Engineer: The target is a bacterial putative pre-16S rRNA nuclease, and the starting design is a 93-residue helical minibinder.

Target: MRILALDHGTRRVGVAVSDEMKMIASPLEYIPAEPFADFLLRLEEILREKEVELILIGMPRNMDGSYGPATLKVQEFVAALKETIAIPIKTLDERLTTVQAQKFLIQGNVRRDKRKEKVDKTAAAILLQSYLDSAGAS

Starting binder: SRKRRRKLRRIFRKLEKVVKEMIEFYKTRSKRAARRLKYALRFRRKEFKNAKTPDQMDTIIFLFLLHAYTILQRNPRNPRLQRKLLRLAHALQ

Folding the sequences together gives this model.
Amino acid sequence: MRILALDHGTRRVGVAVSDEMKMIASPLEYIPAEPFADFLLRLEEILREKEVELILIGMPRNMDGSYGPATLKVQEFVAALKETIAIPIKTLDERLTTVQAQKFLIQGNVRRDKRKEKVDKTAAAILLQSYLDSAGAS
Amino acid sequence: SRKRRRKLRRIFRKLEKVVKEMIEFYKTRSKRAARRLKYALRFRRKEFKNAKTPDQMDTIIFLFLLHAYTILQRNPRNPRLQRKLLRLAHALQ
């Protein structure tokens, strides 16, 4: 069974999945966020096909750690998923999951605009990989 | 966990081989270097088969390099590999 991560956005949701050994996170696809009924149908197909046992959802926060409008939208998204999906859902702080990615790119002398682009495109996979690495350490 | 540490060592050896072939590929851009890199990445073939575009391939390579970097931060026994990873991060921008 696998772990799946979602990076919620207003236009699309990024999807990443683990391998069966839960060692490697890989990006899978983007699903249009609306209509929600269509998003849910596609998500449920993926959950069955990949035999997912856990869903991770990134929780955005302001840089000072406070909750913002994006946090509320993600909370509503999580609540809506829980009405239909029986698979456990866990939320994770997105700030903590991108620190290593930013450190890597900064030390690699990657330009700031390119750093933002790379992290934005891979947020779900970065979130998932951070979780897998942490869970394996305990 | 003895089993997890063995898996990490095997993954680490494969990462070193991949990084070597990546450096050669970006240096030469040759078909031979591309074939050698593809072979070195065969343990990740399932993950790479979903990359249909160059942008998707760059994304998967970035995530591979980031994961290797994260492993090295936990086990800093190979500063040469770390420097190579940082050079590759720059090359991919």

Where do they meet?

Analyst: Mainly on the target helices carrying F104, L105, I126 and Q129, and the nearby stretch from I24 to P27. Nothing here is measured: all structures and effects on binding are a model's predictions.

Engineer: The first mutant has binder substitutions R4->H, F62->V and L92->M. R4 hydrogen-bonds to the target's G136 backbone, F62 rests against target F104, L105, K118 and T122, and L92 grazes K118. What happens?

Analyst: Predicted binding is much weaker, with no reliable bound arrangement. Shrinking F62 may leave a hydrophobic gap, but its effect cannot be separated from the others.

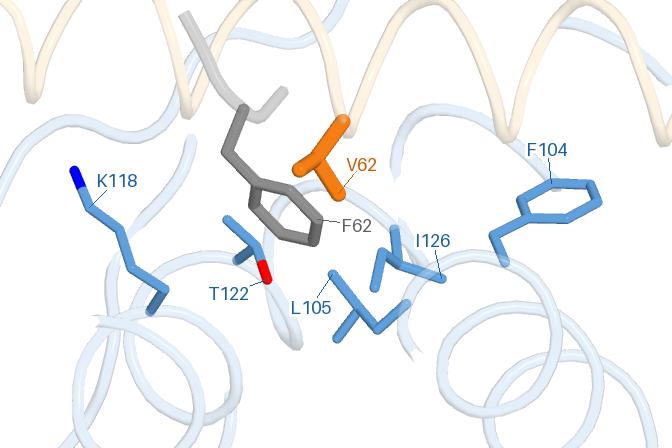
F62->V beside target F104, L105 and T122, with the old side chain gray, the new one orange and target residues blue. Throughout, dashed lines are the polar contacts of just the one model drawn; a bond that most other predictions lack is treated as absent in the text.

Engineer: What about F64->Y, H67->F and A89->L? F64 has no steady contact, H67 hydrogen-bonds to target Q129 and D133, and A89 touches target F104.

Analyst: This is expected to be a much weaker binder. Y64 reaches target I24 and L89 adds L105 and V110, but F67 loses both hydrogen bonds. The extra packing apparently does not compensate.

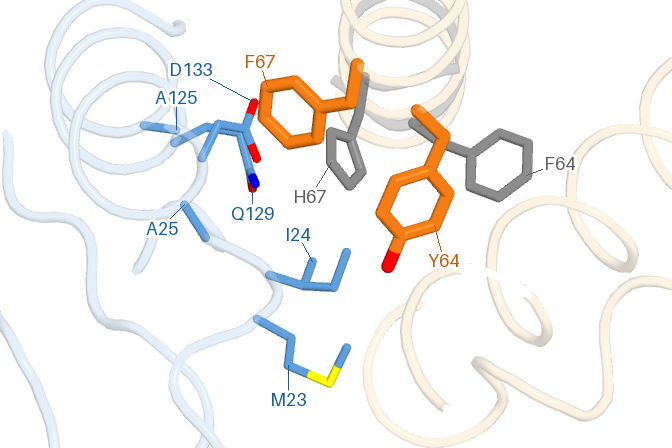
H67->F and F64->Y with target I24, Q129 and D133.

Engineer: And Q93->D alone? The binder's terminal glutamine lies against target V110 and K114 and hydrogen-bonds to the R111 backbone.

Analyst: Predicted binding is far weaker. D93 keeps V110 and forms a salt bridge with R111, but loses K114 and the backbone bond. Aspartate cannot donate a hydrogen bond as glutamine's amide can, which may be the reason.

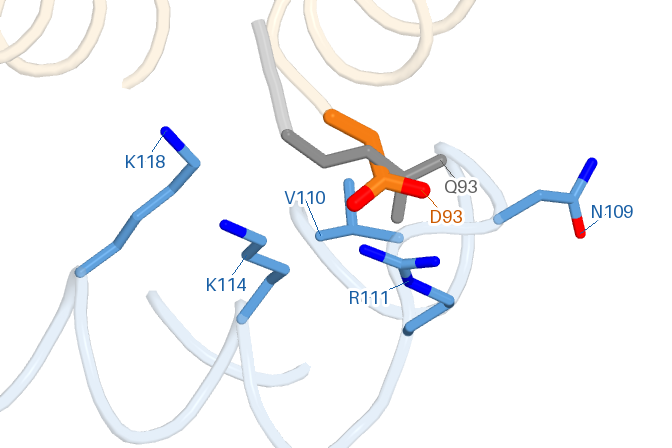
Q93->D with target V110, R111 and K114.

Engineer: Take D55->Q, L66->F and H67->N. D55 forms a salt bridge with target K121, L66 sits among target A101, F104 and I126, and H67 bonds to Q129 and D133.

Analyst: The mutant is expected to be a far weaker binder. Q55 has no steady contact, F66 adds target Q100, and N67 bonds only to Q129. The lost charge pair or crowding by the new ring could contribute.

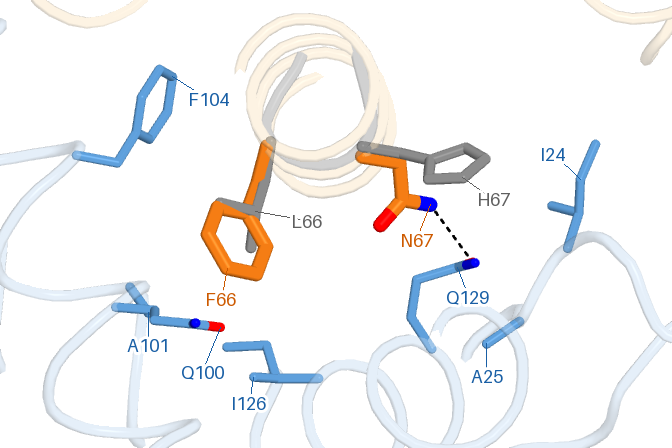
L66->F and H67->N with target Q100, F104, I126 and Q129.

Engineer: How do E47->V, L85->Y and L92->W fare? E47 touches target S26, while L85 and L92 only brush target F104 and K118, respectively.

Analyst: Predicted binding is much weaker, and the binder cannot be placed with confidence, so there are no new contacts to explain why.

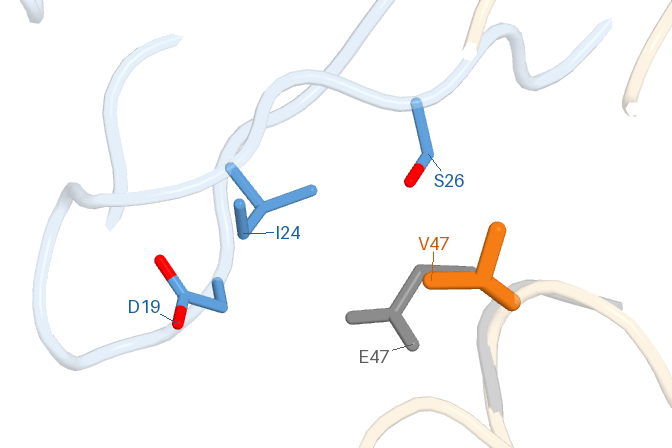
E47->V laid onto the earlier design's pose, with target D19, I24 and S26.

Engineer: What does D55->Y do alone, at the salt bridge to target K121?

Analyst: It gives weaker predicted binding, so the start remains the running best. Y55 lies against target Y30 and K121 and bonds to the K121 backbone, which seems not to repay the lost charge pairing.

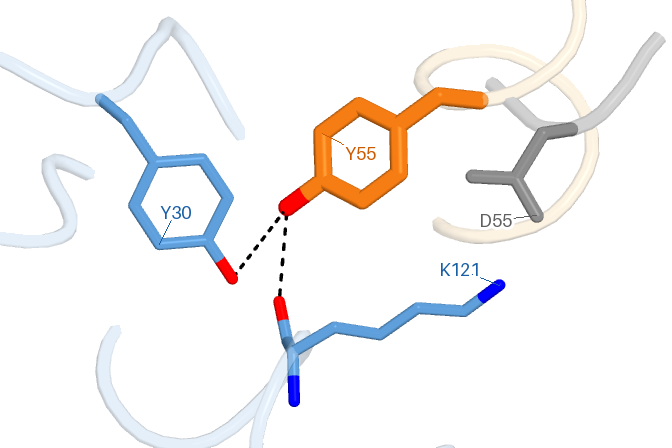
D55->Y with target Y30 and K121.

Engineer: Next are L8->E, V18->T and L86->F. The first two have no steady target contact, and L86 touches target F104, Q107 and G108.

Analyst: This is expected to be a stronger binder, and all three substitutions enter the running best. F86 touches F104 and Q107. Elsewhere, binder F43 gains target M23 and I24, and binder R44 bonds to the target's A25 backbone. Aromatic packing or a shift of the helices may help, but no substitution can be credited alone.

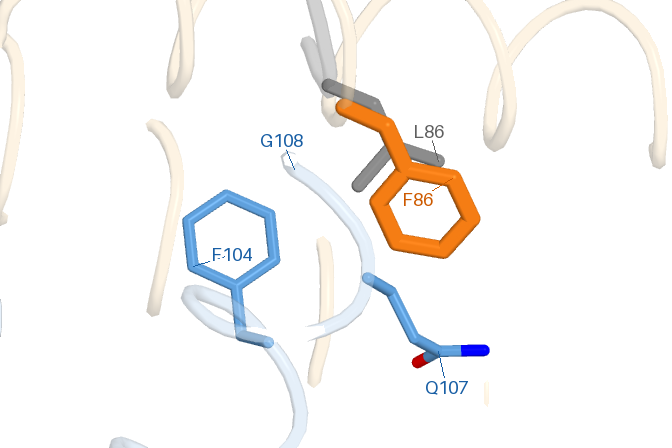
L86->F with target F104, Q107 and G108.

Engineer: On that design, consider F62->Y, Y69->V and T70->D. F62 still meets target F104, L105, K118 and T122. Y69 touches target Q100 and F104 and bonds to Q107, and T70 touches Q100.

Analyst: Predicted binding is far weaker, and no dependable complex emerges. Burying a hydroxyl or a carboxylate could be costly, though that is conjecture.

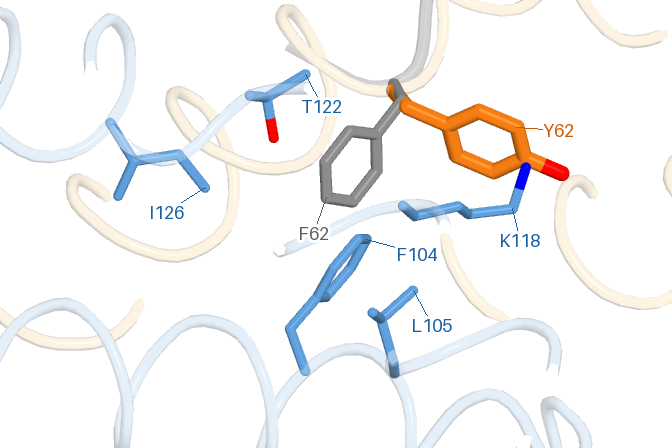
F62->Y laid onto the earlier design's pose, with target F104, L105 and T122.

Engineer: What if H67->F comes alone, replacing the histidine bonded to target Q129 and D133?

Analyst: The result is expected to be a much weaker binder. F67 touches Q129 without bonding, and binder F43, E47 and L92 lose contacts with target M23, S26 and K118, respectively. In this design, the histidine's polar ring probably helps seat the binder.

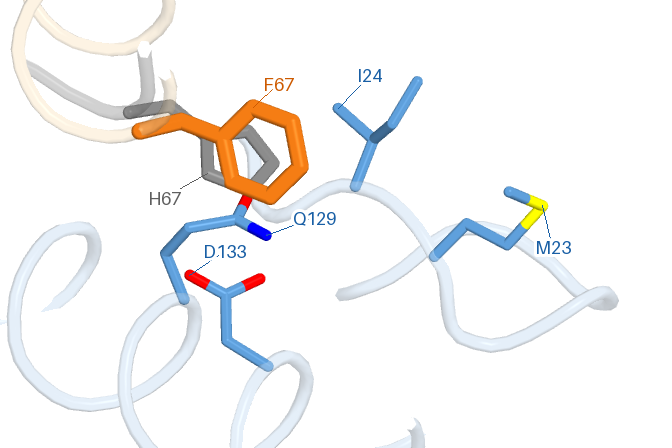
H67->F with target M23, I24, Q129 and D133.

Engineer: Suppose H67->F comes with F62->Y and H90->T. F62 and H67 have the same partners as before, and H90 bonds to the backbone of target G108 and N109.

Analyst: Again, predicted binding is far weaker. Y62 trades target K118 and T122 for I126, F67 touches I24 and Q129 without bonding, and T90 holds G108 but loses N109. Binder R32 and R36 gain contacts while F43, E47 and L63 lose some. H67->F could account for the drop, leaving the other two hard to judge.

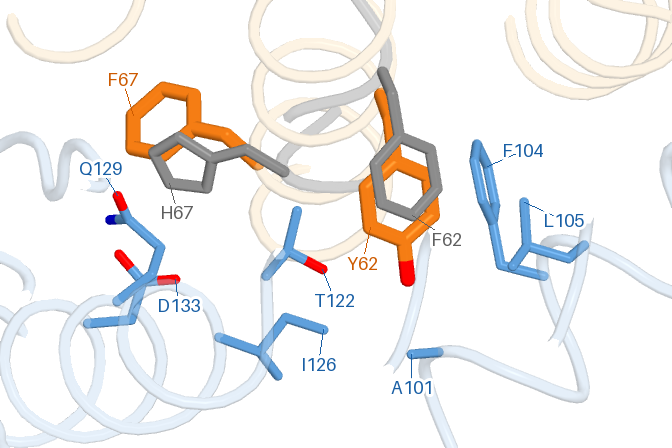
F62->Y and H67->F with target F104, L105, I126 and Q129.

Engineer: And Y69->N alone? That tyrosine leans on target Q100 and F104 and hydrogen-bonds to Q107.

Analyst: Predicted binding is much stronger, and N69 joins the running best. It touches only F104. Meanwhile, binder R32 bonds to the target's G136 backbone and binder R36 gains M23 and a salt bridge with D133, though binder F43, R44 and E47 lose some packing. Removing the bulky ring may let the binder settle better. The earlier valine came with other changes, so it cannot show whether smaller size is enough.

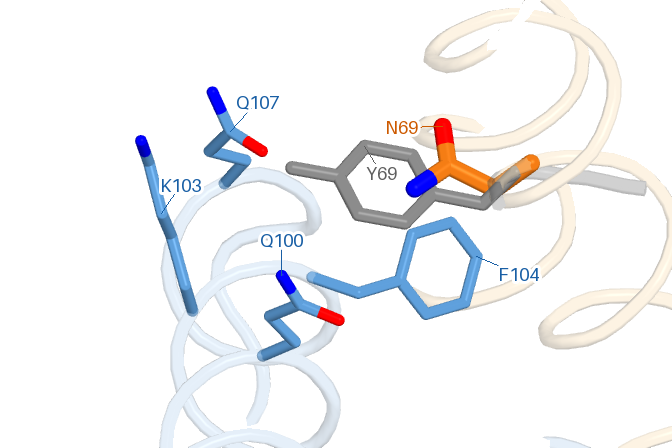
Y69->N with target Q100, F104 and Q107.

Engineer: From there, what of R36->W, Y39->A and R74->M? R36 meets target M23 and D133. Y39 bonds to target D19 and touches M21, M23 and I24, and R74 skims target D133 and S134.

Analyst: Predicted binding is about the same, so the running best stands. W36 and A39 touch only M23, M74 has no steady contact, and binder F43 gains target S26. The lost contacts appear dispensable, unless the changes offset one another.

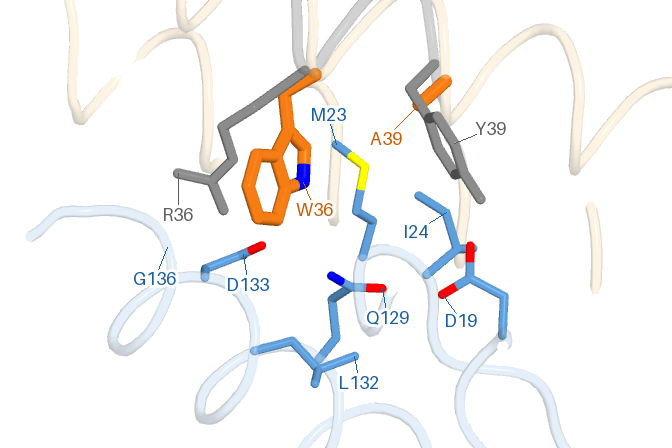
R36->W and Y39->A with target D19, M23, I24 and D133.

Engineer: How about R36->L, F62->R and L66->F? R36 has those same partners, F62 now rests on target L105, K118 and T122, and L66 on A101, F104 and I126.

Analyst: That is expected to be a far weaker binder. L36 keeps only M23, F66 swaps F104 for L105, and R62 brings its positive charge close to K118. Binder D58 loses its salt bridge to K118, and binder H90 its backbone bonds. Charge repulsion is a plausible cause, although F66 may share the blame.

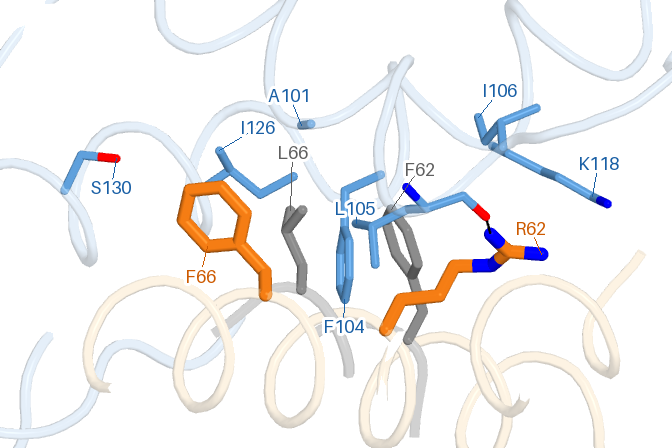
L66->F and F62->R with target F104, L105, K118 and I126.

Engineer: Now D58->E, H67->F and F86->L. D58 pairs with target K118, H67 bonds to Q129 and D133, and F86 touches F104 and Q107.

Analyst: Predicted binding hardly changes, and none is kept. E58 preserves the salt bridge, F67 lies against target I24 and Q129, and L86 regains G108. The cost of H67->F thus seems to depend on the surrounding sequence, and the contacts do not explain its tolerance here.

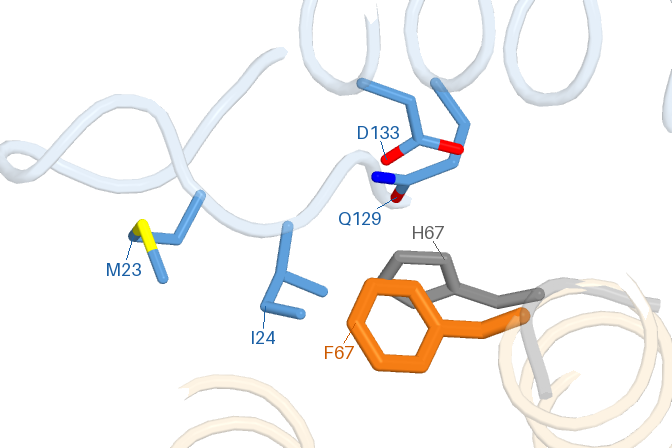
H67->F with target M23, I24, Q129 and D133.

Engineer: What follows from R32->E, R36->F and F86->Y? R32 bonds to target G136 and touches A137, R36 meets M23 and D133, and F86 meets F104 and Q107.

Analyst: The mutant is expected to bind about as well, leaving the running best in place. E32 loses steady contact, F36 keeps only M23, and Y86 keeps both partners. The arginines' polar contacts probably add little.

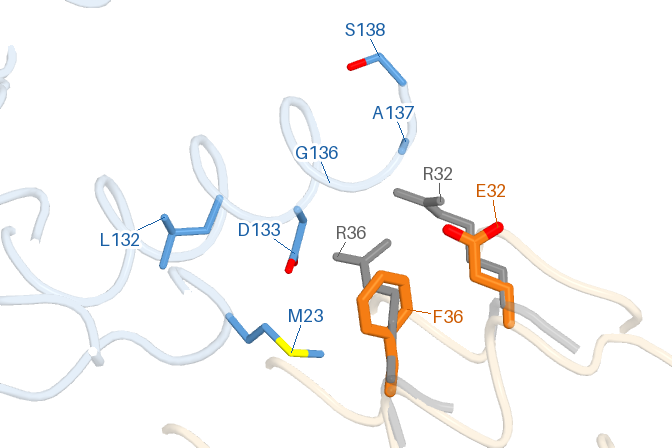
R36->F and R32->E with target M23, D133, G136 and A137.

Engineer: And R32->I and R36->K at those same arginines, with A89->L where alanine touches target F104?

Analyst: Predicted binding stays similar, and nothing carries forward. I32 has no steady contact, K36 touches only M23, and L89 adds target L105 and V110. There seems to be room for leucine, without evident benefit.

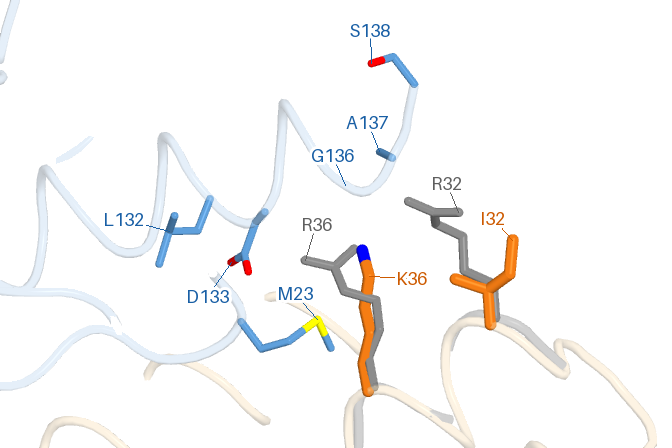
R36->K and R32->I with target M23, D133, G136 and A137.

Engineer: What about R36->N alone, where arginine touches target M23 and pairs with D133?

Analyst: Predicted binding is essentially unchanged, and R36 stays. N36 keeps M23, but the salt bridge goes, as does binder H67's bond to D133. This suggests that contact with D133 matters little in this design.

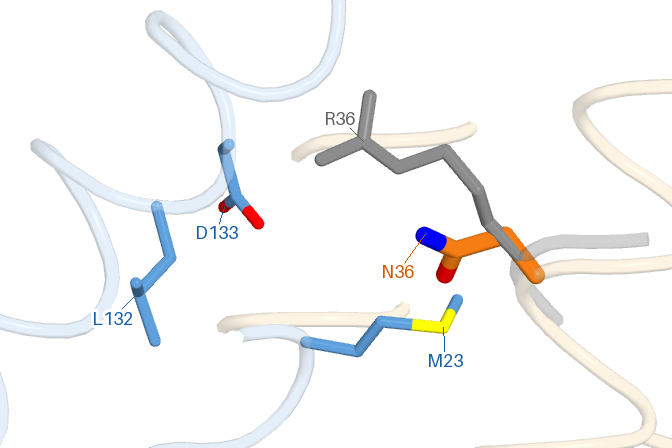
R36->N with target M23, L132 and D133.

Engineer: Which design is best overall?

Analyst: The one carrying L8->E, V18->T, Y69->N and L86->F, which is expected to be a much stronger binder than the start.

Its sequence: SRKRRRKERRIFRKLEKTVKEMIEFYKTRSKRAARRLKYALRFRRKEFKNAKTPDQMDTIIFLFLLHANTILQRNPRNPRLQRKLFRLAHALQ

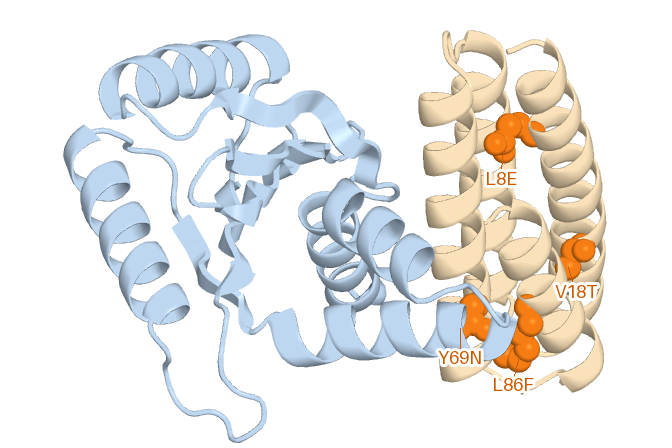
The whole final complex, target pale blue and binder pale orange, with side chains that differ from the start as orange spheres.

Engineer: So what does this target want from a binder?

Analyst: The predictions favor a hydrophobic center, with binder F62, L63, L65, L66, F86 and A89 covering the patch around target F104, L105, T122 and I126. Every mutant replacing F62 or L66 has much weaker predicted binding, though always with other substitutions present. That argues for keeping both, and for avoiding positive charge beside target K118.

Around that center, single substitutions favor particular polar side chains on the binder: asparagine over tyrosine at 69, glutamine over aspartate at 93 beside the target's R111 backbone, and, in the starting design, aspartate over tyrosine at 55. Histidine at 67, facing target Q129, is safer than phenylalanine, which is tolerated in only one combination.

Binder position 36 accepts varied side chains, and 32 and 86 appear tolerant too. Elsewhere, the predictions favor keeping the hydrophobic center and its polar neighbors, and avoiding bulk added merely to touch more of the target.